Side-chain replacements in a nanobody against a Halobaculum DsrE/DsrF-like protein

The target is a DsrE/DsrF-like family protein from Halobaculum.

Target sequence: MRTVFHVSTVDQLSYVDAKVTNLLADDAVDVRAVVVVVDSPAVVDAAAEGDGRERVEAILAAGDGETAGDSGAETAFRVCSNALRGATATLTDLPARVEAASSGVGELTRLQGGGWAYIRP

Starting nanobody, numbered sequentially along the chain: QVQLQESGGGLVQAGGSLRLSCAASGYTGSFEAMGWYRQAPGKEREFVAAIRYGGSTYYADSVKGRFTISRDNAKNTVYLQMNSLKPEDTAVYYCAASEFLFRRFDYWGQGTQVTVSS

Backbone model:
């Protein structure tokens, strides 16, 4: 299974890493890929530093290539390019491996159209 | 049915360059990852490079700085530009595609031979 988390608020960013961890640890579901999509400038700025940055790093580390967690799953973190233009932070201010999507709604549409499960935490 | 078709393989002298292409057909969406593996005679298939839909790239240490992966999402096509080729790069190169990020490839091409002579 493949799951996308839709994060639009700083509050959601504050706990989405725990939801990713819980999903990947749930033996009842075979989730092999997780993407987090952010579509808000405020969340982009929160992801660049402090606690928000640590949570993004934890999400990316849960899918680390050589030790892809206990589940063997892969993770990605993607930010809407429109949200980036509205944010103070730039893509280079965010953790390495954070990717830009052409738009948040476009990326969510593409993933769901490809059979990804959708979660708004 | 999904089919992956490689092209651009051949014989080249050491220090030369080749560009591999792989087009996917029979898939209605875009793959989350596309990439290249290679297998030399008597060896296990090994990872070469991968690229995500969003453009993030990953390379085996043995090819970093010499090979460049790219993709055209609209054509479901992945490319491998191979520069500064060495005899050790001689292998069958396989295109791979994934509906997952990059460690799980379920779609494979037939392979194209690359031969680098000294």
């Amino acid at each position: 299974m493949r799951t996308v988390f839709h994060v639009s608020t700083v509050d959601q960013l504050s706990y989405v890493d725990a939801k990713v961890t819980n999903l990947l640890a749930d033996d009842a579901v075979d989730v092999r890929a997780v993407v987090v999509v952010v579509d808000s400038p405020a969340v982009v700025d929160a992801a660049a530093e402090g606690d928000g940055r640590e949570r993004v790093e934890a999400i990316l580390a849960a899918g680390d290539g050589e030790t892809a967690g206990d589940s063997g799953a892969e993770t990605a973190f993607r930010v809407c390019s429109n949200a980036l233009r509205g944010a103070t932070a730039t893509l280079t201010d965010l953790p390495a491996r954070v990717e830009a999507a052409s738009s948040g709604v476009g990326e969510l549409t593409r993933l769901q159209g490809g059979g990804w499960a959708y979660i708004r935490p | 049915q999904v089919q992956l078709q490689e092209s651009g393989g051949g014989l080249v002298q050491a220090g030369g360059s080749l560009r591999l292409s792989c087009a996917a057909s029979g898939y209605t969406g875009s793959f989350e990852a596309m990439g290249w593996y290679r297998q030399a005679p008597g060896k296990e298939r090994e990872f070469v490079a991968a690229i995500r839909y969003g453009g993030s790239t990953y390379y085996a240490d043995s090819v970093k700085g010499r090979f460049t992966i790219s993709r055209d999402n609209a054509k479901n096509t992945v490319y491998l530009q191979m520069n500064s080729l060495k005899p050790e790069d001689t292998a069958v190169y396989y295109c791979a595609a994934s509906e997952f990020l990059f460690r799980r490839f379920d779609y494979w091409g037939q392979g194209t031979q690359v031969t680098v002579s000294s």

However plausible, the structures and binding effects described here are computed predictions, not measurements.

1. The first candidate carries Y58H in CDR2, where the binder's Tyr58 only grazes target Arg97. Predicted affinity is essentially unchanged, and the starting design is kept. His58 finds no lasting partner, and packing on target Ala33 and Gly65 is lost elsewhere. Position 58 probably lies too far out for the choice of ring to matter.

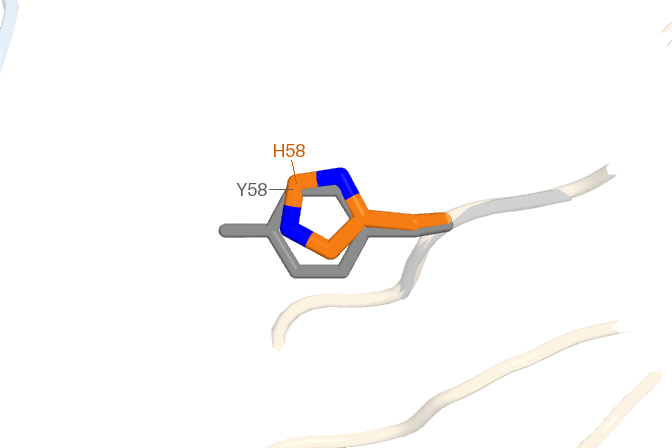
The Y58H site, with the old side chain in gray and the new in orange; target residues, otherwise blue, are too distant to appear. Here and below, any dashes link polar atoms that lie close in one sampled model; the text follows the consensus of the predictions, so the two can differ.

2. Y53E/S56K alters the binder's Tyr53, which rests against the target's helical Arg110, and Ser56, which touches and hydrogen-bonds to target Glu99. By the model, this candidate is less likely to bind than the starting design, and it is dropped. It cannot be placed reliably on the target. The new charges look complementary to the old partners, but apparently do not make up for the ring or the small hydroxyl group they displace.

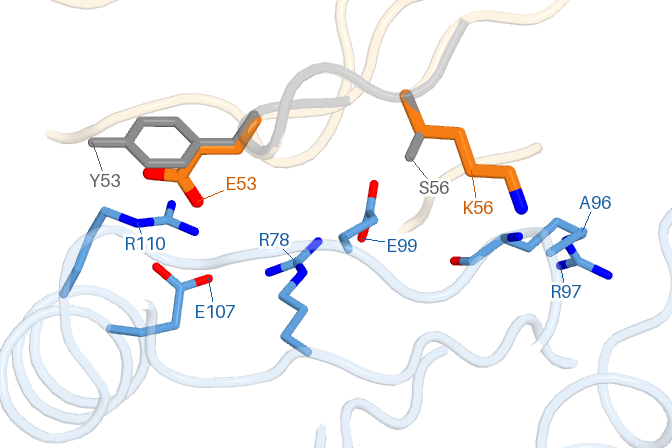
Y53E/S56K laid onto the earlier design's pose, near target Arg97, Glu99 and Arg110.

3. R103H replaces a CDR3 arginine that hydrogen-bonds to the target backbone at Gly63, Asp64, Gly65 and Ala73, lies against Gly65 and Glu74, and bonds to Glu74 through its own main chain. Predicted affinity falls, so the starting design stands. No dependable complex emerges. Histidine is shorter and mostly neutral, and probably cannot reach the carbonyls to which arginine donates hydrogen bonds.

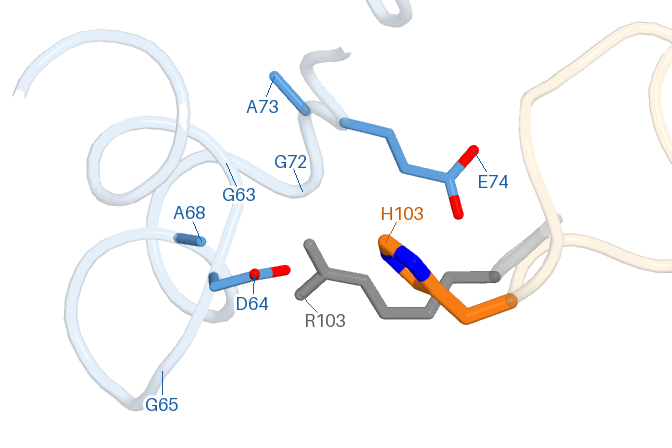
R103H among target Gly63, Asp64, Gly65, Ala73 and Glu74.

4. Y53F/G54Y removes the hydroxyl from the binder ring beside target Arg110 and enlarges Gly54, which scarcely reaches target Glu99 and Ala100. Predicted affinity rises, making this the best design so far. Phe53 stays against Arg110, while Tyr54 settles on target Arg78, Ala101 and Glu107 and hydrogen-bonds to Glu107. The binder's Ser56 and Leu101 lose some packing. Filling the space between the target's strands and helix is a plausible source of the gain, although the two replacements are not separated here.

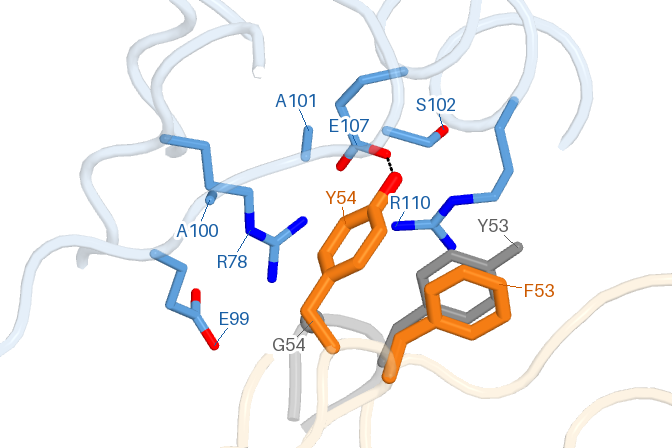
Y53F/G54Y with target Arg78, Ala101, Glu107 and Arg110.

5. In CDR3, L101F enlarges a leucine that lies along the target strand at Glu74, Thr75 and Ala76, with a main-chain hydrogen bond to Glu74. The candidate is level with the best design so far by the score, and leucine stays. Phe101 contacts target Arg32 and Glu74. Beside it, the binder's Phe100 trades target Arg32 for Trp116, and Phe102 leans on Glu74 and Thr75. The loop seems to redistribute its packing without net benefit.

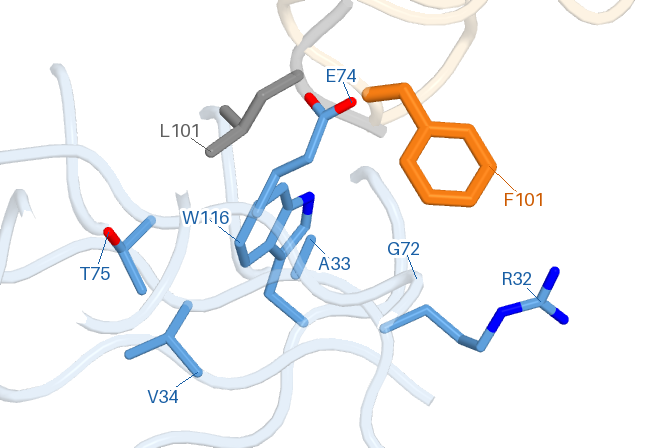
L101F beside target Arg32, Ala33, Glu74 and Thr75.

6. Y54G/R104T takes away the binder ring that contacts target Arg78, Ala101 and Glu107, along with a CDR3 positive charge close to target Arg32. Predicted affinity is lower, and neither replacement is kept. Gly54 only brushes target Glu99 and Ala100, and Thr104 has no stable contact. Any relief of repulsion is probably outweighed by the missing ring, though the pair leaves the individual effects uncertain.

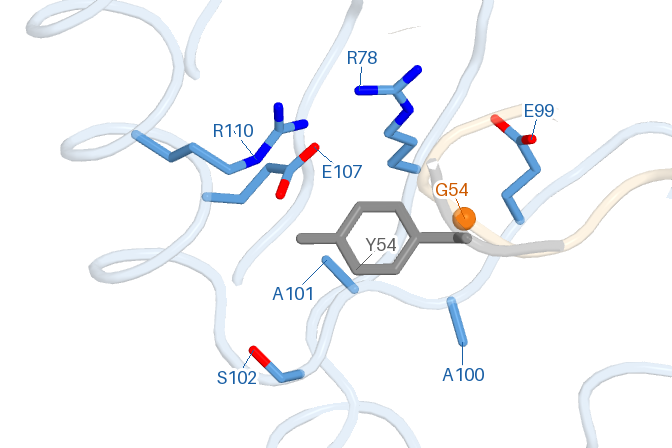
The Y54G replacement, with target Arg78, Glu99, Ala100, Ala101 and Glu107.

7. S56D puts an acid in place of the binder's Ser56, which now makes only glancing contact with target Glu99. Predicted affinity holds steady, and serine is retained. Asp56 brings its negative charge near that glutamate at no evident cost, perhaps because water screens the pair at the edge of the interface.

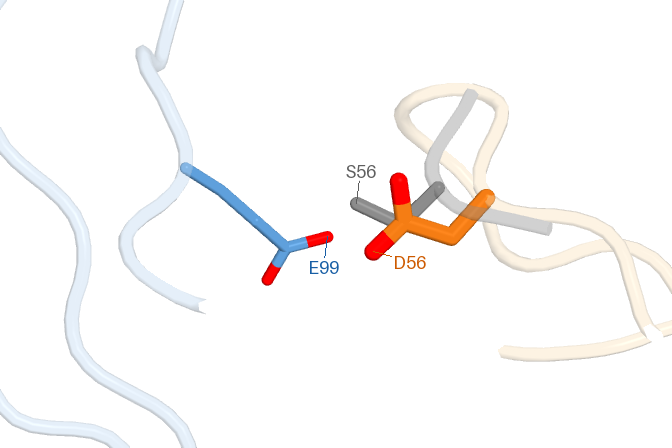
S56D next to target Glu99.

8. F53A/S56R cuts back the binder ring lying on target Arg110 and lengthens the serine at the fringe of target Glu99. Predicted affinity falls sharply, and the candidate is discarded. The model finds no trustworthy binding arrangement. As with Y53E/S56K, the ring at 53 disappears while a positive charge arrives at 56. Loss of a flat surface for Arg110 is a reasonable explanation, but harm from the long basic residue cannot be excluded.

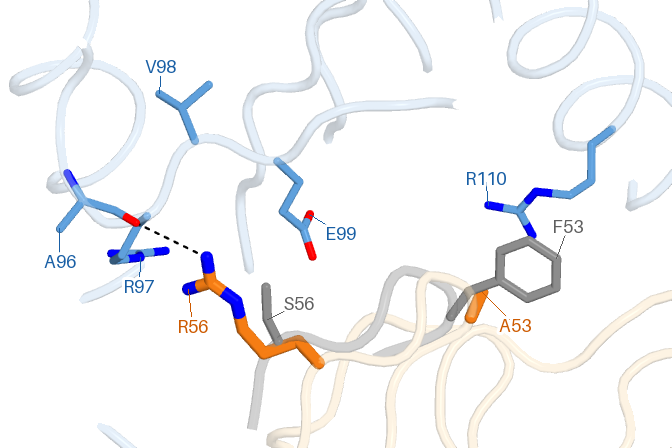
F53A/S56R with target Arg97, Glu99 and Arg110.

9. Y54N exchanges the binder's Tyr54, packed against target Arg78, Ala101 and Glu107 and hydrogen-bonded to the last, for a small amide. The result is inferior by the score, so tyrosine remains. Asn54 makes no persistent contact, although the binder's Arg104 now touches target Gly72. This single replacement shows that position 54 matters in its own right, and suggests that a polar group needs the bulk and reach of a ring to be useful here.

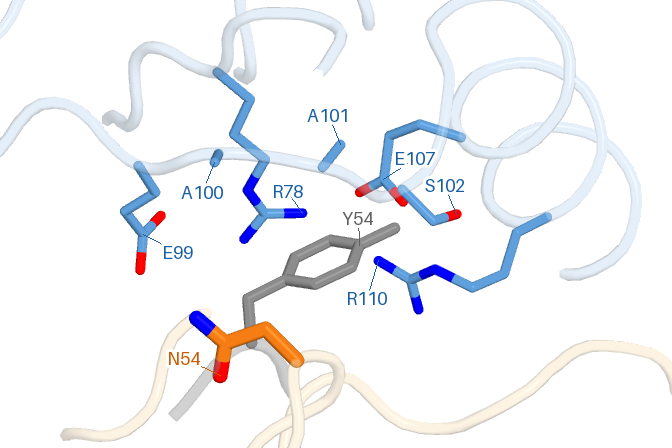
Y54N facing target Arg78, Ala101 and Glu107.

10. In CDR1, E32G removes a glutamate that forms salt bridges with target Arg78 and Arg110 and rests on Trp116, while also lying near the similarly charged Glu107. The model makes this candidate less likely to bind, and it is set aside. Gly32 has no firm hold on the target, and renewed packing of the binder's Leu101 on target Ala33 does not compensate. Attraction to the arginines appears to outweigh any repulsion from Glu107.

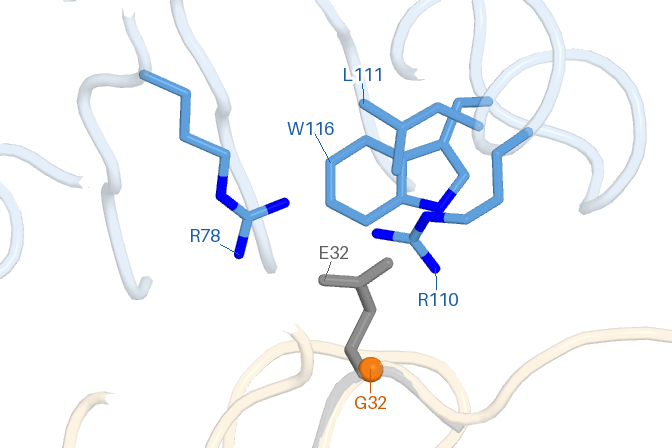
E32G with target Arg78, Arg110, Leu111 and Trp116.

11. Y54H offers a smaller ring in place of the binder tyrosine that meets target Arg78, Ala101 and Glu107. Predicted affinity is higher, and this becomes the best design so far. His54 preserves those contacts, including the hydrogen bond to Glu107. It adds packing on target Glu99 and hydrogen bonds to Arg110 and the Ala100 backbone, while the binder's Leu101 regains target Ala33. Imidazole can both donate and accept hydrogen bonds, which probably suits a site lined with acidic and basic groups.

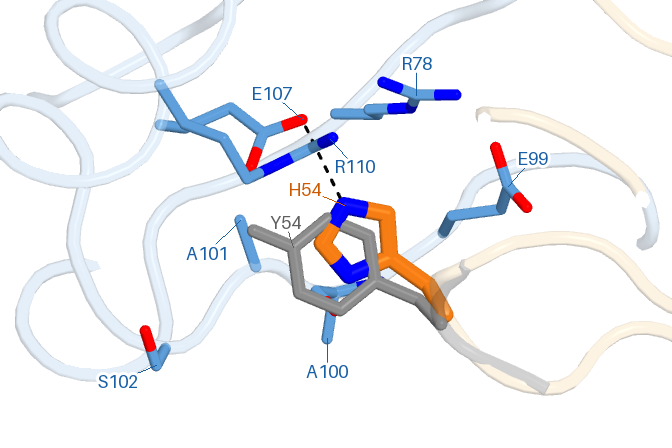
Y54H among target Arg78, Glu99, Ala100, Ala101, Glu107 and Arg110.

12. E32D shortens by one methylene the binder acid that bridges target Arg78 and Arg110 and touches Trp116. Predicted affinity is far lower, and glutamate is kept. No reliable pose is obtained. Aspartate may hold its charge too far back to pair well with the arginines, so geometry seems to count as well as charge. The contacts do not explain why the setback exceeds that of glycine in the earlier design.

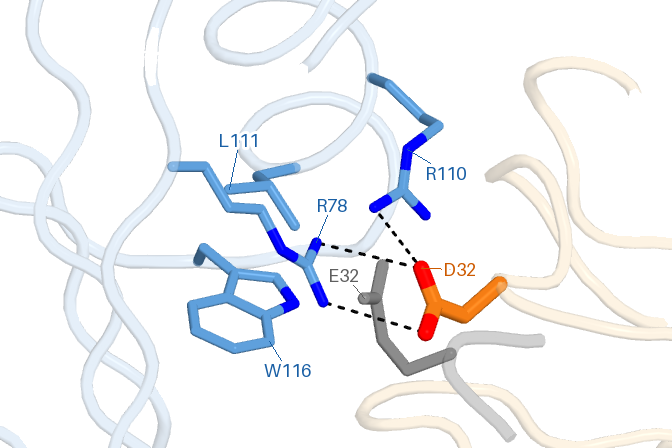
E32D near target Arg78, Arg110 and Trp116.

13. F100M/R103L changes two CDR3 residues: Phe100 lies against target Arg2, Arg32 and Ala33, and Arg103 bonds to the target's Gly63 backbone while holding Glu74 by packing and a main-chain hydrogen bond. By the score the candidate is inferior, and it goes no further. Met100 touches target Arg32 and Glu74, whereas Leu103 has no settled partner. Some new packing appears elsewhere, but the binder's His54 loses target Glu99 and Ala100. Leucine's lack of side-chain donors would fit the R103H result, though methionine may share responsibility.

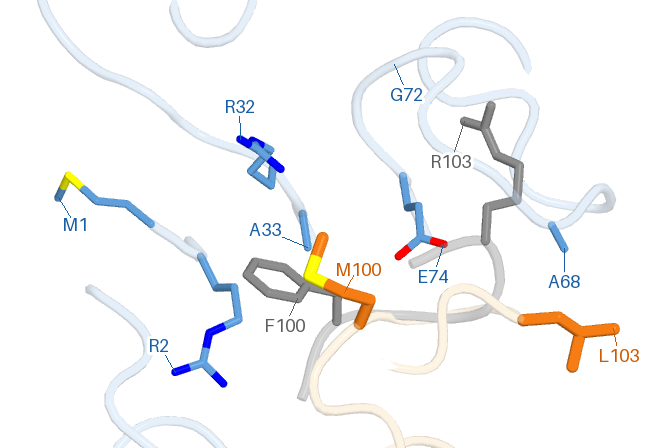
F100M/R103L with target Arg2, Arg32, Ala33 and Glu74.

14. F100Y adds a hydroxyl to the binder ring that sits on target Arg2, Arg32 and Ala33. The candidate is about as likely to bind as the best design so far, by the model, and phenylalanine stays. Tyr100 has the same partners, which suggests that the ring does the work and the hydroxyl is merely tolerated.

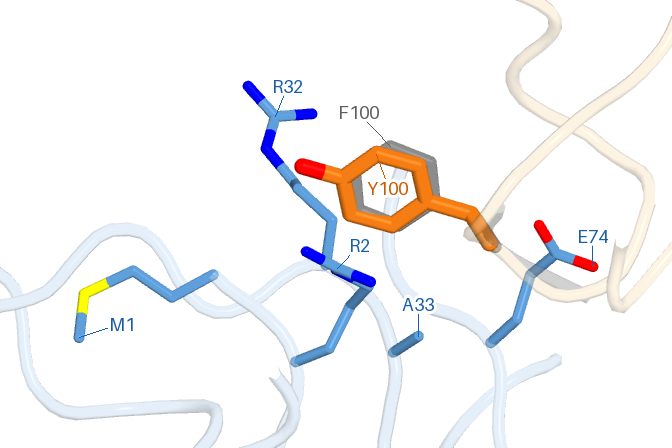
F100Y against target Arg2, Arg32 and Ala33.

15. E99Y replaces the binder's own Glu99, a CDR3 residue in only faint contact with target Arg2 and Trp116. Predicted affinity falls, and the replacement is not adopted. Tyr99 lies against Arg2 and the binder's Ser30 gains a hydrogen bond to target Arg110, but Leu101 leaves target Ala33. An acid near Arg2 may supply an attraction that the added packing cannot replace.

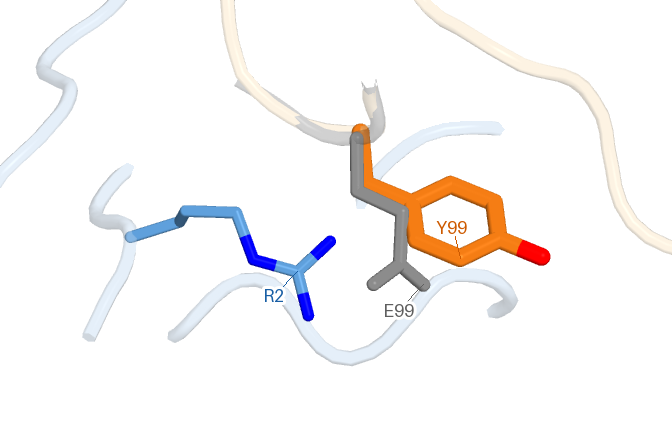
The binder's E99Y replacement beside target Arg2.

16. S56Y/R104T alters the binder's Ser56, here hydrogen-bonded to target Glu99, and Arg104, which sits near target Arg32, touches Gly72 and bonds to its backbone, and makes a main-chain bond to Glu74. There is no clear change in predicted affinity, so the best design so far stands. Tyr56 rests on target Arg97, Thr104 hardly meets Arg32, and the binder's Glu99 gains a salt bridge to target Arg2. Either both positions are permissive or their effects cancel.

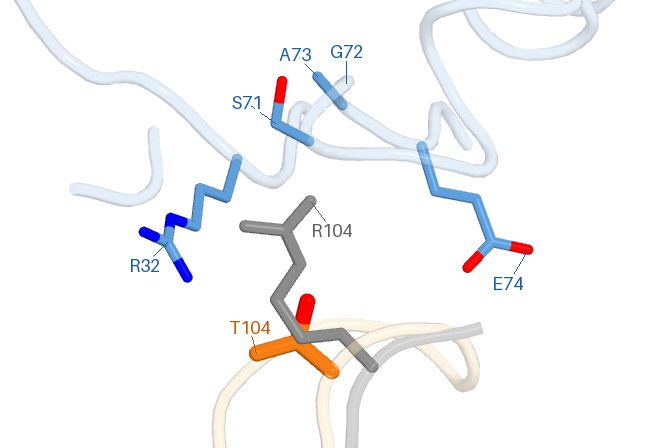
The R104T replacement, with target Arg32, Gly72 and Glu74.

17. F102N swaps a ring for a small amide at the binder's Phe102, whose contact with the target is a main-chain hydrogen bond to Glu74. The candidate is superior by the score and is carried forward. Asn102 keeps that bond, and the main chain of the binder's Glu99 gains one to target Arg2. A polar residue may suit a position where the ring had no target surface to cover, but the local contacts do not establish the cause.

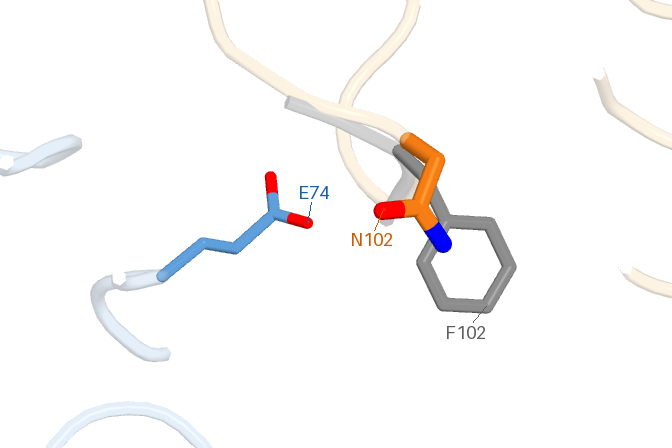
F102N alongside target Glu74.

The best design overall carries Y53F/G54H/F102N, and its predicted affinity is far higher than that of the starting nanobody. Its interface is modelled with confidence.

Final sequence: QVQLQESGGGLVQAGGSLRLSCAASGYTGSFEAMGWYRQAPGKEREFVAAIRFHGSTYYADSVKGRFTISRDNAKNTVYLQMNSLKPEDTAVYYCAASEFLNRRFDYWGQGTQVTVSS

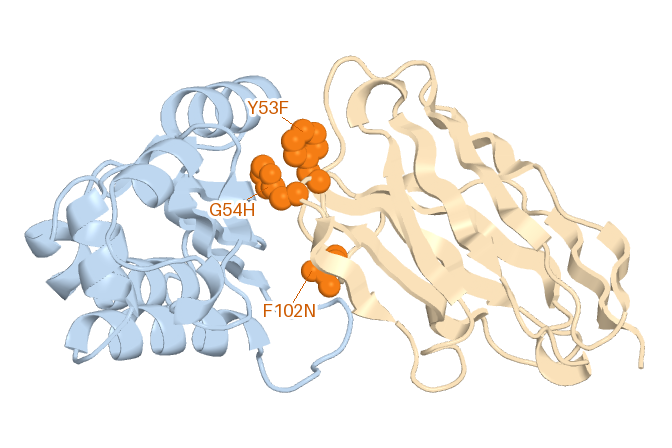
The whole final complex, with the target in pale blue, the binder in pale orange and the Y53F/G54H/F102N side chains as orange spheres.

The predictions favor a binder that engages two regions of this target. At the charged patch around target Arg78, Glu107 and Arg110, they call for glutamate at binder position 32, long enough to bridge both arginines. Position 54 needs a ring that can also hydrogen-bond, with histidine preferred to tyrosine. An aromatic residue at 53, lying against Arg110, appears desirable too, although it is never varied alone.

Along the target strand from Glu74 to Ala76, the favored CDR3 combines main-chain hydrogen bonds with leucine or phenylalanine at 101, asparagine over phenylalanine at 102, and arginine at 103 to reach the nearby target backbone. Phenylalanine or tyrosine at 100 covers target Arg2, Arg32 and Ala33, and glutamate is preferred to tyrosine at 99. Binder positions 56, 58 and 104 accept some variation without predicted gain.

By the model, the changes to avoid are shortening or removing the binder's Glu32, giving up the ring at 54, replacing Arg103, and combining loss of the ring at 53 with a basic residue at 56. Matching charges alone is not enough in these predictions, which favor side chains that also have the length and shape to meet their partners.